# An antibody Fv against a Pseudomonas DUF2591 domain-containing protein

## The covered surface

On this Pseudomonas DUF2591 domain-containing protein, the binder covers a set of strands bearing both acidic and hydrophobic side chains, together with nearby helical segments and the amino terminus. All structures and outcomes here are computed predictions, not experimental results.

Target: MNDCELLDLAAKAAGIDLEENRHCPSGGIWIVDKKSGLDVIWSPLTNDGDAMRLATSLQLSILWFTNLQYVMVERRGFGENIGWTEDADRGGALRRAITVVAAQIGTTFP

Starting design: VH: QVQLVQSGAEVKKPGASVKVSCKAFGYNVLAFAIHWVRQAPGQGLEWVGWIKLLTGDTNYAQKFQGRVTMTRDTSISTAYMELSRLRSDDTAVYYCARLEFRYESLDIWGQGTMVTVSS VL: DIQMTQSPSSVSASVGDRVTIACRASESIDDYLNWYQQRPGKAPQLLIYAASNLHSGVPSRFSGSGSGTDFTLTINSLQPEDFATYYCQQYKSRLWTFGGGTKLEIK

Predicted structure:
Amino acid sequence: MNDCELLDLAAKAAGIDLEENRHCPSGGIWIVDKKSGLDVIWSPLTNDGDAMRLATSLQLSILWFTNLQYVMVERRGFGENIGWTEDADRGGALRRAITVVAAQIGTTFP
Amino acid sequence: QVQLVQSGAEVKKPGASVKVSCKAFGYNVLAFAIHWVRQAPGQGLEWVGWIKLLTGDTNYAQKFQGRVTMTRDTSISTAYMELSRLRSDDTAVYYCARLEFRYESLDIWGQGTMVTVSS
Amino acid sequence: DIQMTQSPSSVSASVGDRVTIACRASESIDDYLNWYQQRPGKAPQLLIYAASNLHSGVPSRFSGSGSGTDFTLTINSLQPEDFATYYCQQYKSRLWTFGGGTKLEIK
């Protein structure tokens, strides 16, 4: 599964409207902002704000296993562990774990 | 009701390939990784690798790098392990097992698949 | 790779005995160690996770202890169903390794 497919599923879980002829530039996906009706890029894999809002909207739990160098994200029967080798990339690990768990939840939607 | 059911025993010649299947029942397979562990007759357990069924991401033990390929078919809740260029010391029971991700432990195991490599 | 060494390779004991099985890691693995039980002809089953926590349904006569490099599995008051092979497994590294196993046989 590529990142675009992952983001599609994550948006579905979060109730985010996808742009009709969407594509995935630079680690994001085009969505339709409900307030403005305009297309915007949603980037939970690379943007801290988008990732935190996604985790919040789905009420995801975040657990740090620092000695193992991974972070776990979970919600009732869904979960993902993402590790890092360079300690500076913990934020990227968290954003990916959030997005993957959101995508897992998204597979349960039509 | 949670279980993993593996494909049947295989007899192969050296140089061939084998593909073992592992079908999951009773849980959402996309939320879990599947590990593969083998056991030669009379020997201990040897970790082969894992596959994450949602993403298709894999991680293989160094010994098997270049000879093992793990895939999945999410439409039928099935993971696969393919081992190529078989040799007689690949004769083993191959287990699939579900990762309990909180403590990286294997909480549900398949029944095992005997793969025999002989001339 | 982190090497896991189990001792003894086999042990004979009687029903009711107390048995201790050792597992040593080649480097510190903190408490990131699991124990599995494999009865003859069966798949392994999870017994203990994170060095000392009993998996659901495991009898209280089993216990695990240790951290760093030295770990033990203890079985108090052996029962007939406890005669099996026991494996430790580390998950400190992304490249998992198992111990060589300890076979517990009836005396």

Numbering is sequential along each chain and follows no antibody scheme. At the start, heavy Phe101 and Arg102 of CDR-H3 lie on the target strands. In CDR-H2, heavy Lys52 pairs with target Glu80, and heavy Leu54 rests against target Met1, Ala103 and Gln104. CDR-H1 touches target Phe78 and Thr107, while the light chain gathers around target Leu68. Each step mutates the best design so far, the incumbent, and is compared with it.

## CDR-H3 and the target strands

Step 1 introduces heavy E104L, and the predicted consequence is weakened binding. Heavy Glu104 only grazes target Tyr70 and Asn81, yet the leucine variant cannot be placed reliably. Such slight contacts do not explain the loss. Glutamate stays.

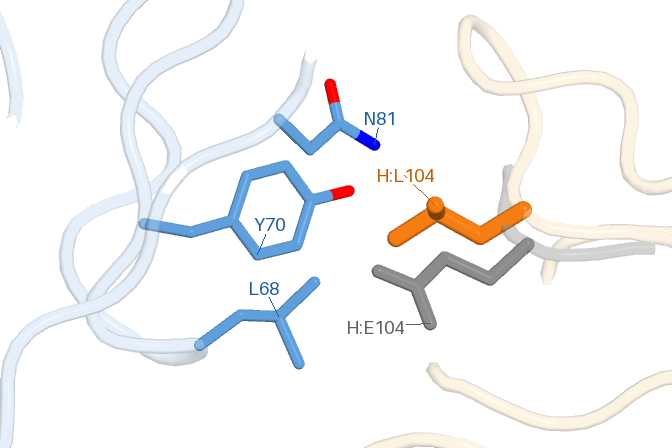
Heavy E104L laid onto the earlier design's pose, with the old side chain gray, the new one orange, and target Leu68, Tyr70 and Asn81 blue. The close-ups each come from a single predicted structure, whose polar contacts are dashed; only those that persist from model to model count as bonds in the text.

Once heavy F101R is introduced in step 2, the Fv is predicted to bind far more tightly. Phenylalanine lies against target Met72, Glu74, Phe78 and Gly79. Arginine keeps target Met72 and Gly79, shifts its remaining packing to Glu80 and Asn81, and preserves the backbone hydrogen bond to Asn81. A long, positive side chain plausibly suits these acidic strands. Light Arg94 also gains contact with target Gly83 and hydrogen bonds to the backbone of target Gln69 and Trp84, so the benefit may be spread across the interface. This variant becomes the incumbent.

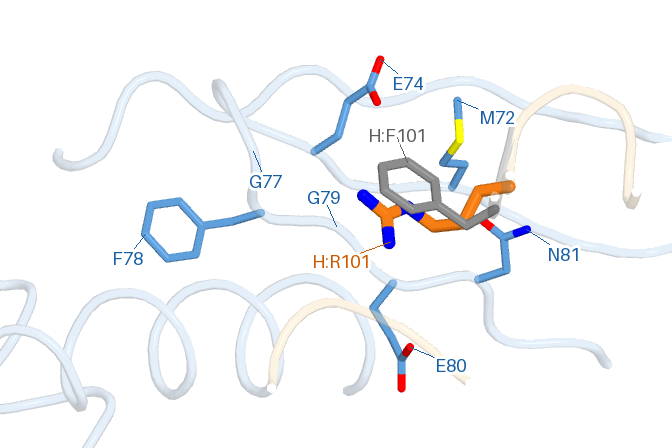
Heavy F101R with target Met72, Glu74 and Gly77 through Asn81.

For step 3, heavy R101P, the computed call is far weaker binding than the incumbent's. Arginine's fit along target Gly79 to Asn81 gives way to an uncertain pose. Proline removes the charge, restricts the loop and lacks a backbone amide hydrogen, any of which could disturb that fit. Arginine is retained.

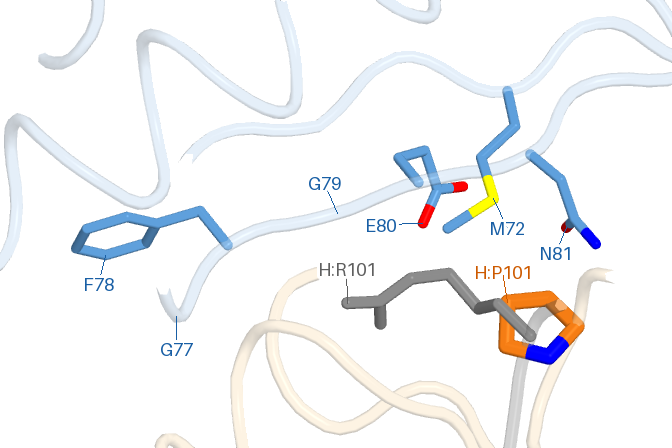
Heavy R101P with target Met72 and Gly77 through Asn81.

## CDR-H1 and CDR-L1

In step 4, the modeled complex suggests that heavy N28Y leaves binding about the same. Asparagine contacts target Phe78. Tyrosine does too, while reaching target Thr108 and hydrogen bonding to Thr107 and the Gln104 backbone. Heavy Arg102 also meets target Phe65. These additions bring no evident advantage, and the mutation is not adopted at this step.

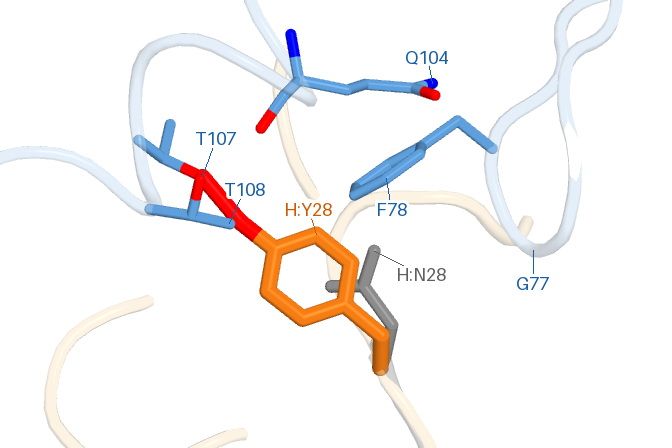
Heavy N28Y with target Gly77, Phe78, Gln104, Thr107 and Thr108.

The expected consequence of light Y32F, step 5, is preserved binding. Removing the hydroxyl costs a hydrogen bond to target Asn67, but the ring still covers target Asn67 and Leu68. The hydrogen bond therefore appears dispensable. The incumbent keeps tyrosine.

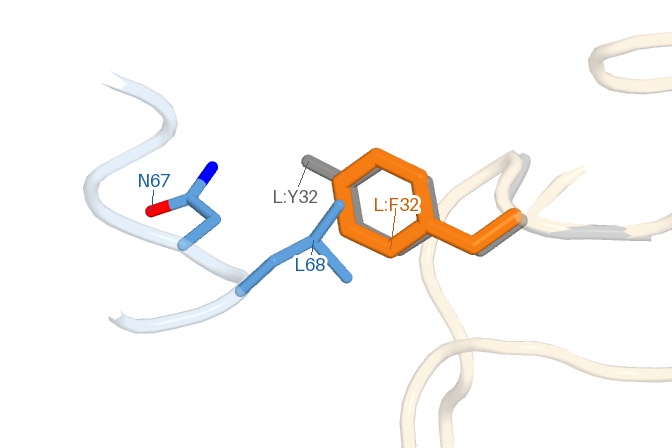
Light Y32F with target Asn67 and Leu68.

With heavy L30Q in place in step 6, predicted binding is neither tighter nor weaker. Glutamine maintains leucine's contact with target Thr107, adds a hydrogen bond to it, and bonds through its own backbone to target Gln104. The backbone of heavy Arg101 also bonds to target Tyr70. New polar contacts may merely repay the cost of displacing water. Leucine remains.

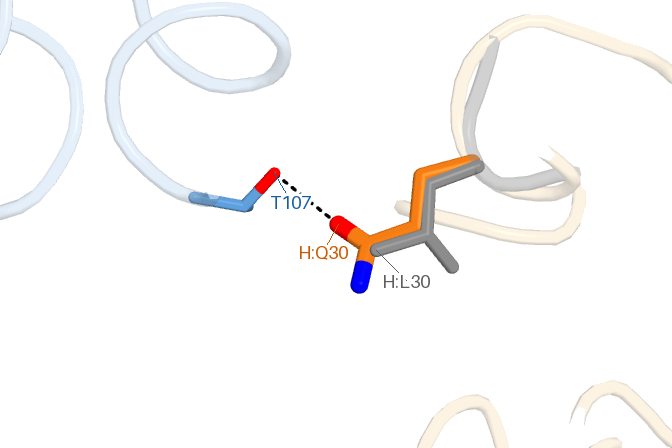
Heavy L30Q with target Thr107.

## The target helices and Glu74

Step 7 is heavy L54S, for which the prediction is much weaker binding. Leucine fits against target Met1, Ala103 and Gln104, whereas the serine variant has no dependable pose. Serine is probably too small and polar to cover this patch, where the amino terminus meets a helix. The incumbent stands.

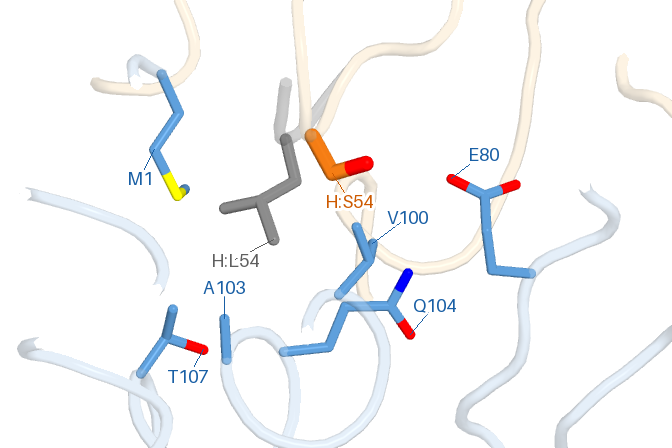
Heavy L54S with target residues including Met1, Val100, Ala103 and Gln104.

The model for step 8 suggests that light Y32H greatly loosens binding. Histidine still touches target Leu68 but loses both the packing and the hydrogen bond that tyrosine makes with target Asn67. Since phenylalanine manages without that bond, the lost packing or the greater polarity of the smaller ring is the likelier cause. The mutation is discarded.

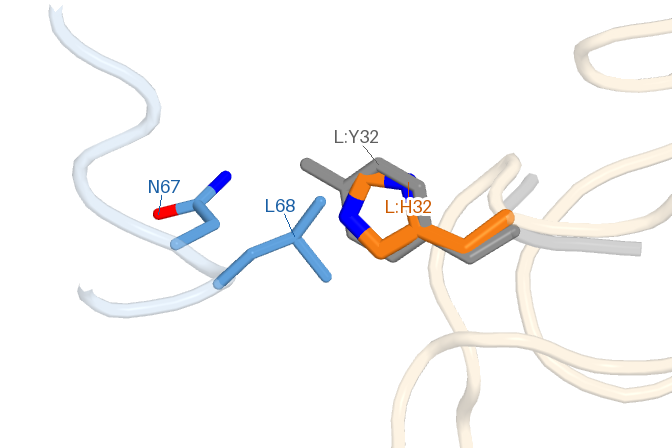
Light Y32H with target Asn67 and Leu68.

Heavy R102V, step 9, has sharply weakened binding as its computed consequence. Arginine forms a salt bridge with target Glu74, and with valine the complex cannot be modeled with confidence. A short, neutral side chain cannot make that pairing, which suggests that charge, reach or both matter here. Arginine stays.

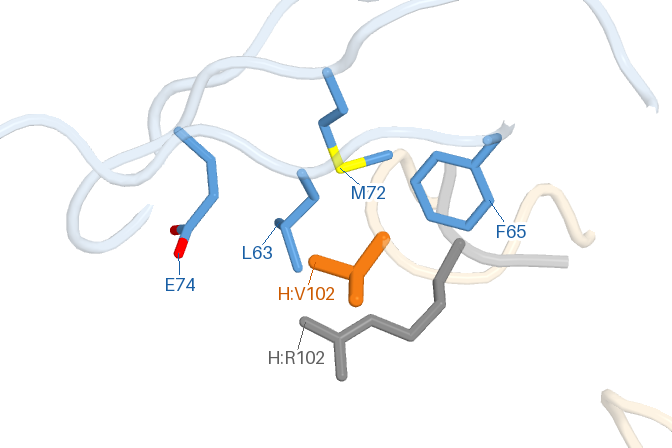
Heavy R102V with target Leu63, Phe65, Met72 and Glu74.

Once step 10 introduces heavy L54F, the Fv is expected to bind more tightly. Phenylalanine keeps leucine's contacts with target Met1, Ala103 and Gln104 and extends to Val100 and Thr107, apparently covering more of the helix face with its larger hydrophobic surface. Elsewhere, heavy Asn28 hydrogen bonds to the target Gly77 backbone, and heavy Arg101 gains a backbone hydrogen bond to target Tyr70 and a salt bridge with target Glu74. Heavy Leu30 leaves target Thr107, and heavy Asp57 loses a salt bridge with target Arg96. The mutation joins heavy F101R in the incumbent.

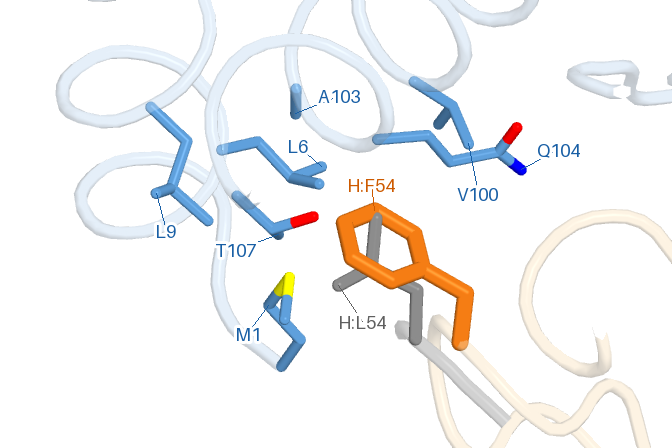
Heavy L54F with target residues including Met1, Val100, Ala103, Gln104 and Thr107.

## Around target Phe78 and Tyr70

Step 11 applies heavy N28Y to this incumbent, and the computed call is improved binding. Asparagine's hydrogen bond to the target Gly77 backbone is exchanged for tyrosine packing against target Gly77 and Phe78. Heavy Leu30 loses a backbone hydrogen bond to target Gln104, heavy Arg101 loses its salt bridge with target Glu74, and heavy Asp57 approaches the like-charged target Glu80. The mutation is carried forward despite these apparent costs. In step 4 the same tyrosine reaches toward target Thr107, which heavy Phe54 now contacts, so its value may depend on where its neighbors let it settle.

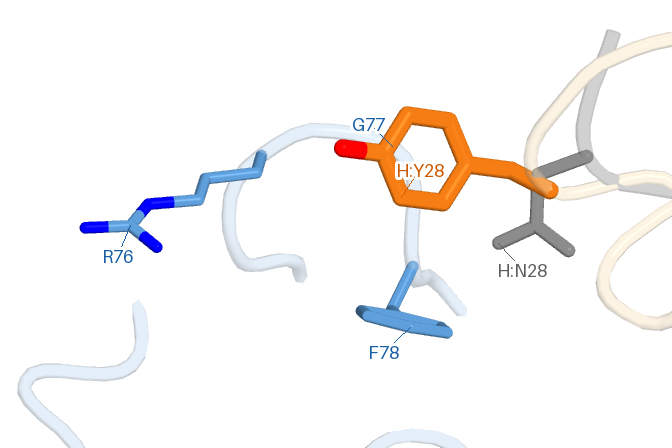
Heavy N28Y with target Arg76, Gly77 and Phe78.

Modeling in step 12 suggests that heavy E104I does not appreciably change binding. Glutamate now rests on target Tyr70, whereas isoleucine only brushes target Leu68 and Asn81. Light Arg94 gains packing and a hydrogen bond with target Tyr70 and bonds to the target Leu68 backbone, while heavy Arg101 loses its bond to target Tyr70. The close approach of heavy Asp57 to target Glu80 disappears. These changes may cancel, though they do not explain why leucine fares worse in the starting design. Glutamate is kept.

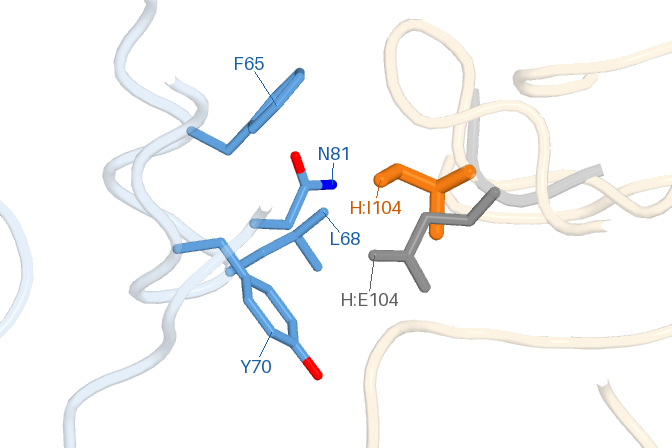
Heavy E104I with target Phe65, Leu68, Tyr70 and Asn81.

## The strands and their helical neighbors

In step 13, the predicted consequence of heavy R101S is weaker binding. Arginine lies along target Gly79, Glu80 and Asn81, its backbone bonded to target Tyr70 and Asn81, but serine makes no lasting contact. Heavy Ala31 and Phe32 gain contacts with target Gly79, and the latter also with target Met72, apparently without making up for the long side chain. The incumbent is unchanged.

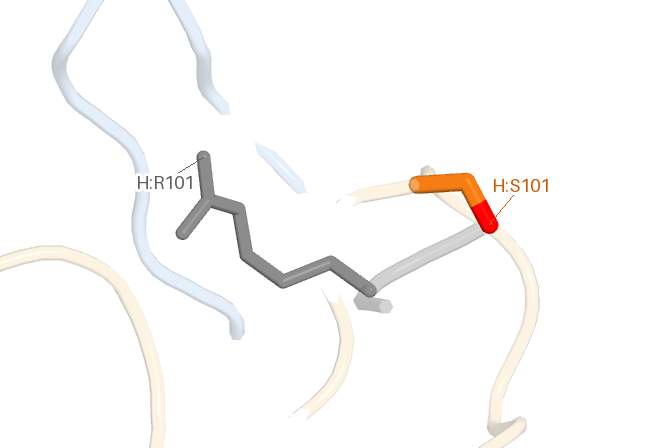
Heavy R101S with the old binder laid onto the new pose and no target residue near enough to draw.

Once light Y32I is made in step 14, the Fv becomes a weaker binder in the model. Tyrosine spans target Asn67 and Leu68, whereas isoleucine reaches only Leu68, and light Arg94 loses contact with target Gly83. Together with histidine and phenylalanine, this points to a need for a broad ring that hydrophobicity alone cannot meet. Tyrosine is retained.

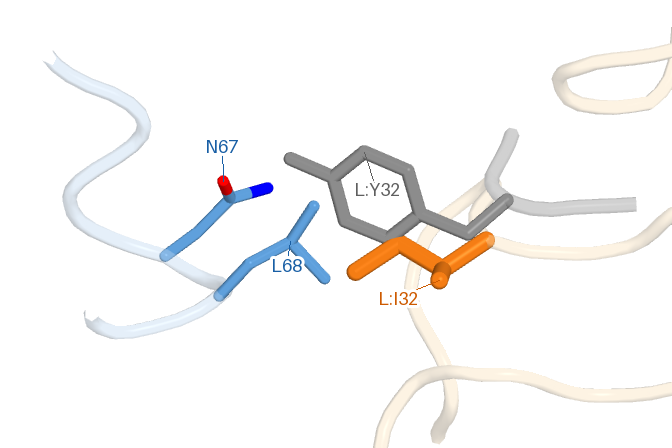
Light Y32I with target Asn67 and Leu68.

For heavy F54R, step 15, the prediction is a large loss of binding. Phenylalanine covers target Met1 and the helix face from Val100 to Thr107, while the arginine variant finds no reliable placement. Size alone seems insufficient, probably because burying a charge on this patch is costly. Phenylalanine stays.

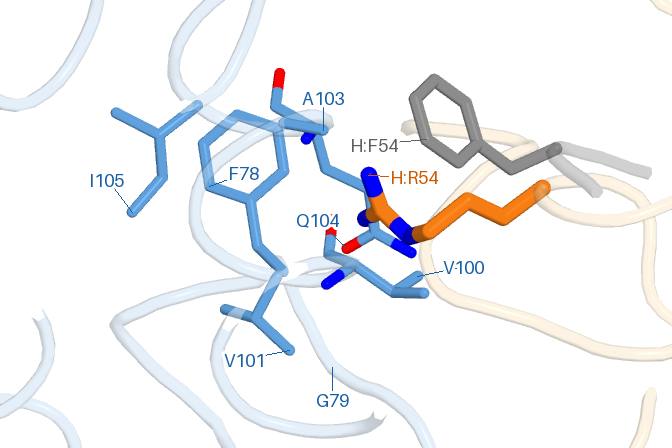
Heavy F54R laid onto the earlier design's pose, with target residues including Phe78, Val100, Ala103 and Gln104.

The modeled complex in step 16 suggests that heavy R101K loosens binding. Lysine preserves the charge but holds none of arginine's contacts with target Tyr70 and Gly79 to Asn81, although heavy Ala31 and Phe32 settle against target Gly79. Arginine's advantage may therefore lie in the reach and flat shape of its guanidinium group. The incumbent stands.

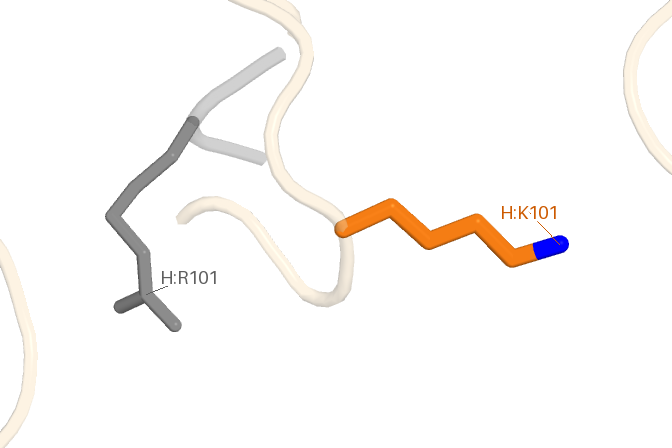
Heavy R101K with the old binder laid onto the new pose and no target residue near enough to draw.

## The whole interface

The best design carries heavy N28Y+L54F+F101R. It is predicted to bind far better than the starting design, and its interface is modeled with confidence.

Final design: VH: QVQLVQSGAEVKKPGASVKVSCKAFGYYVLAFAIHWVRQAPGQGLEWVGWIKLFTGDTNYAQKFQGRVTMTRDTSISTAYMELSRLRSDDTAVYYCARLERRYESLDIWGQGTMVTVSS VL: DIQMTQSPSSVSASVGDRVTIACRASESIDDYLNWYQQRPGKAPQLLIYAASNLHSGVPSRFSGSGSGTDFTLTINSLQPEDFATYYCQQYKSRLWTFGGGTKLEIK

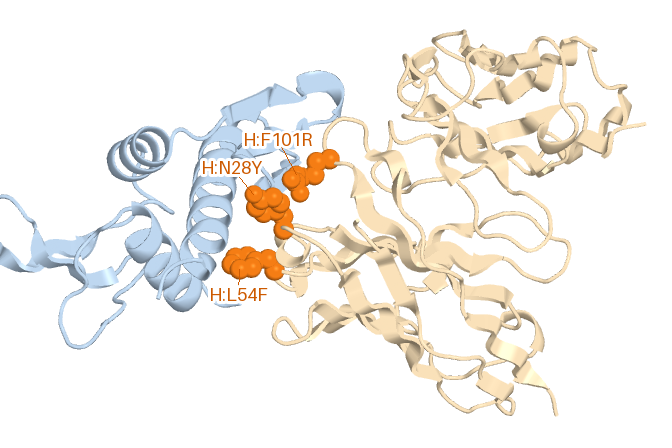
The final complex, with the target pale blue, the binder pale orange and side chains that differ from the start as orange spheres.

On the target strands, the predictions favor arginine at heavy 101, lying along target Gly79 to Asn81, and at heavy 102, paired with target Glu74. Against the helix they favor a large hydrophobic residue at heavy 54, with phenylalanine ahead of leucine. With that phenylalanine present, tyrosine is preferred to asparagine at heavy 28, beside target Gly77 and Phe78. Light 32 is best served by tyrosine or phenylalanine spanning target Asn67 and Leu68. Heavy Lys52 and light Arg94 supply further polar contacts, though neither is tested by mutation.

The predictions disfavor serine or arginine at heavy 54, valine at heavy 102, histidine or isoleucine at light 32, and every tested alternative to arginine at heavy 101, even lysine. Heavy 30 tolerates glutamine without benefit, and hydrophobic replacements at heavy 104 are neutral at best.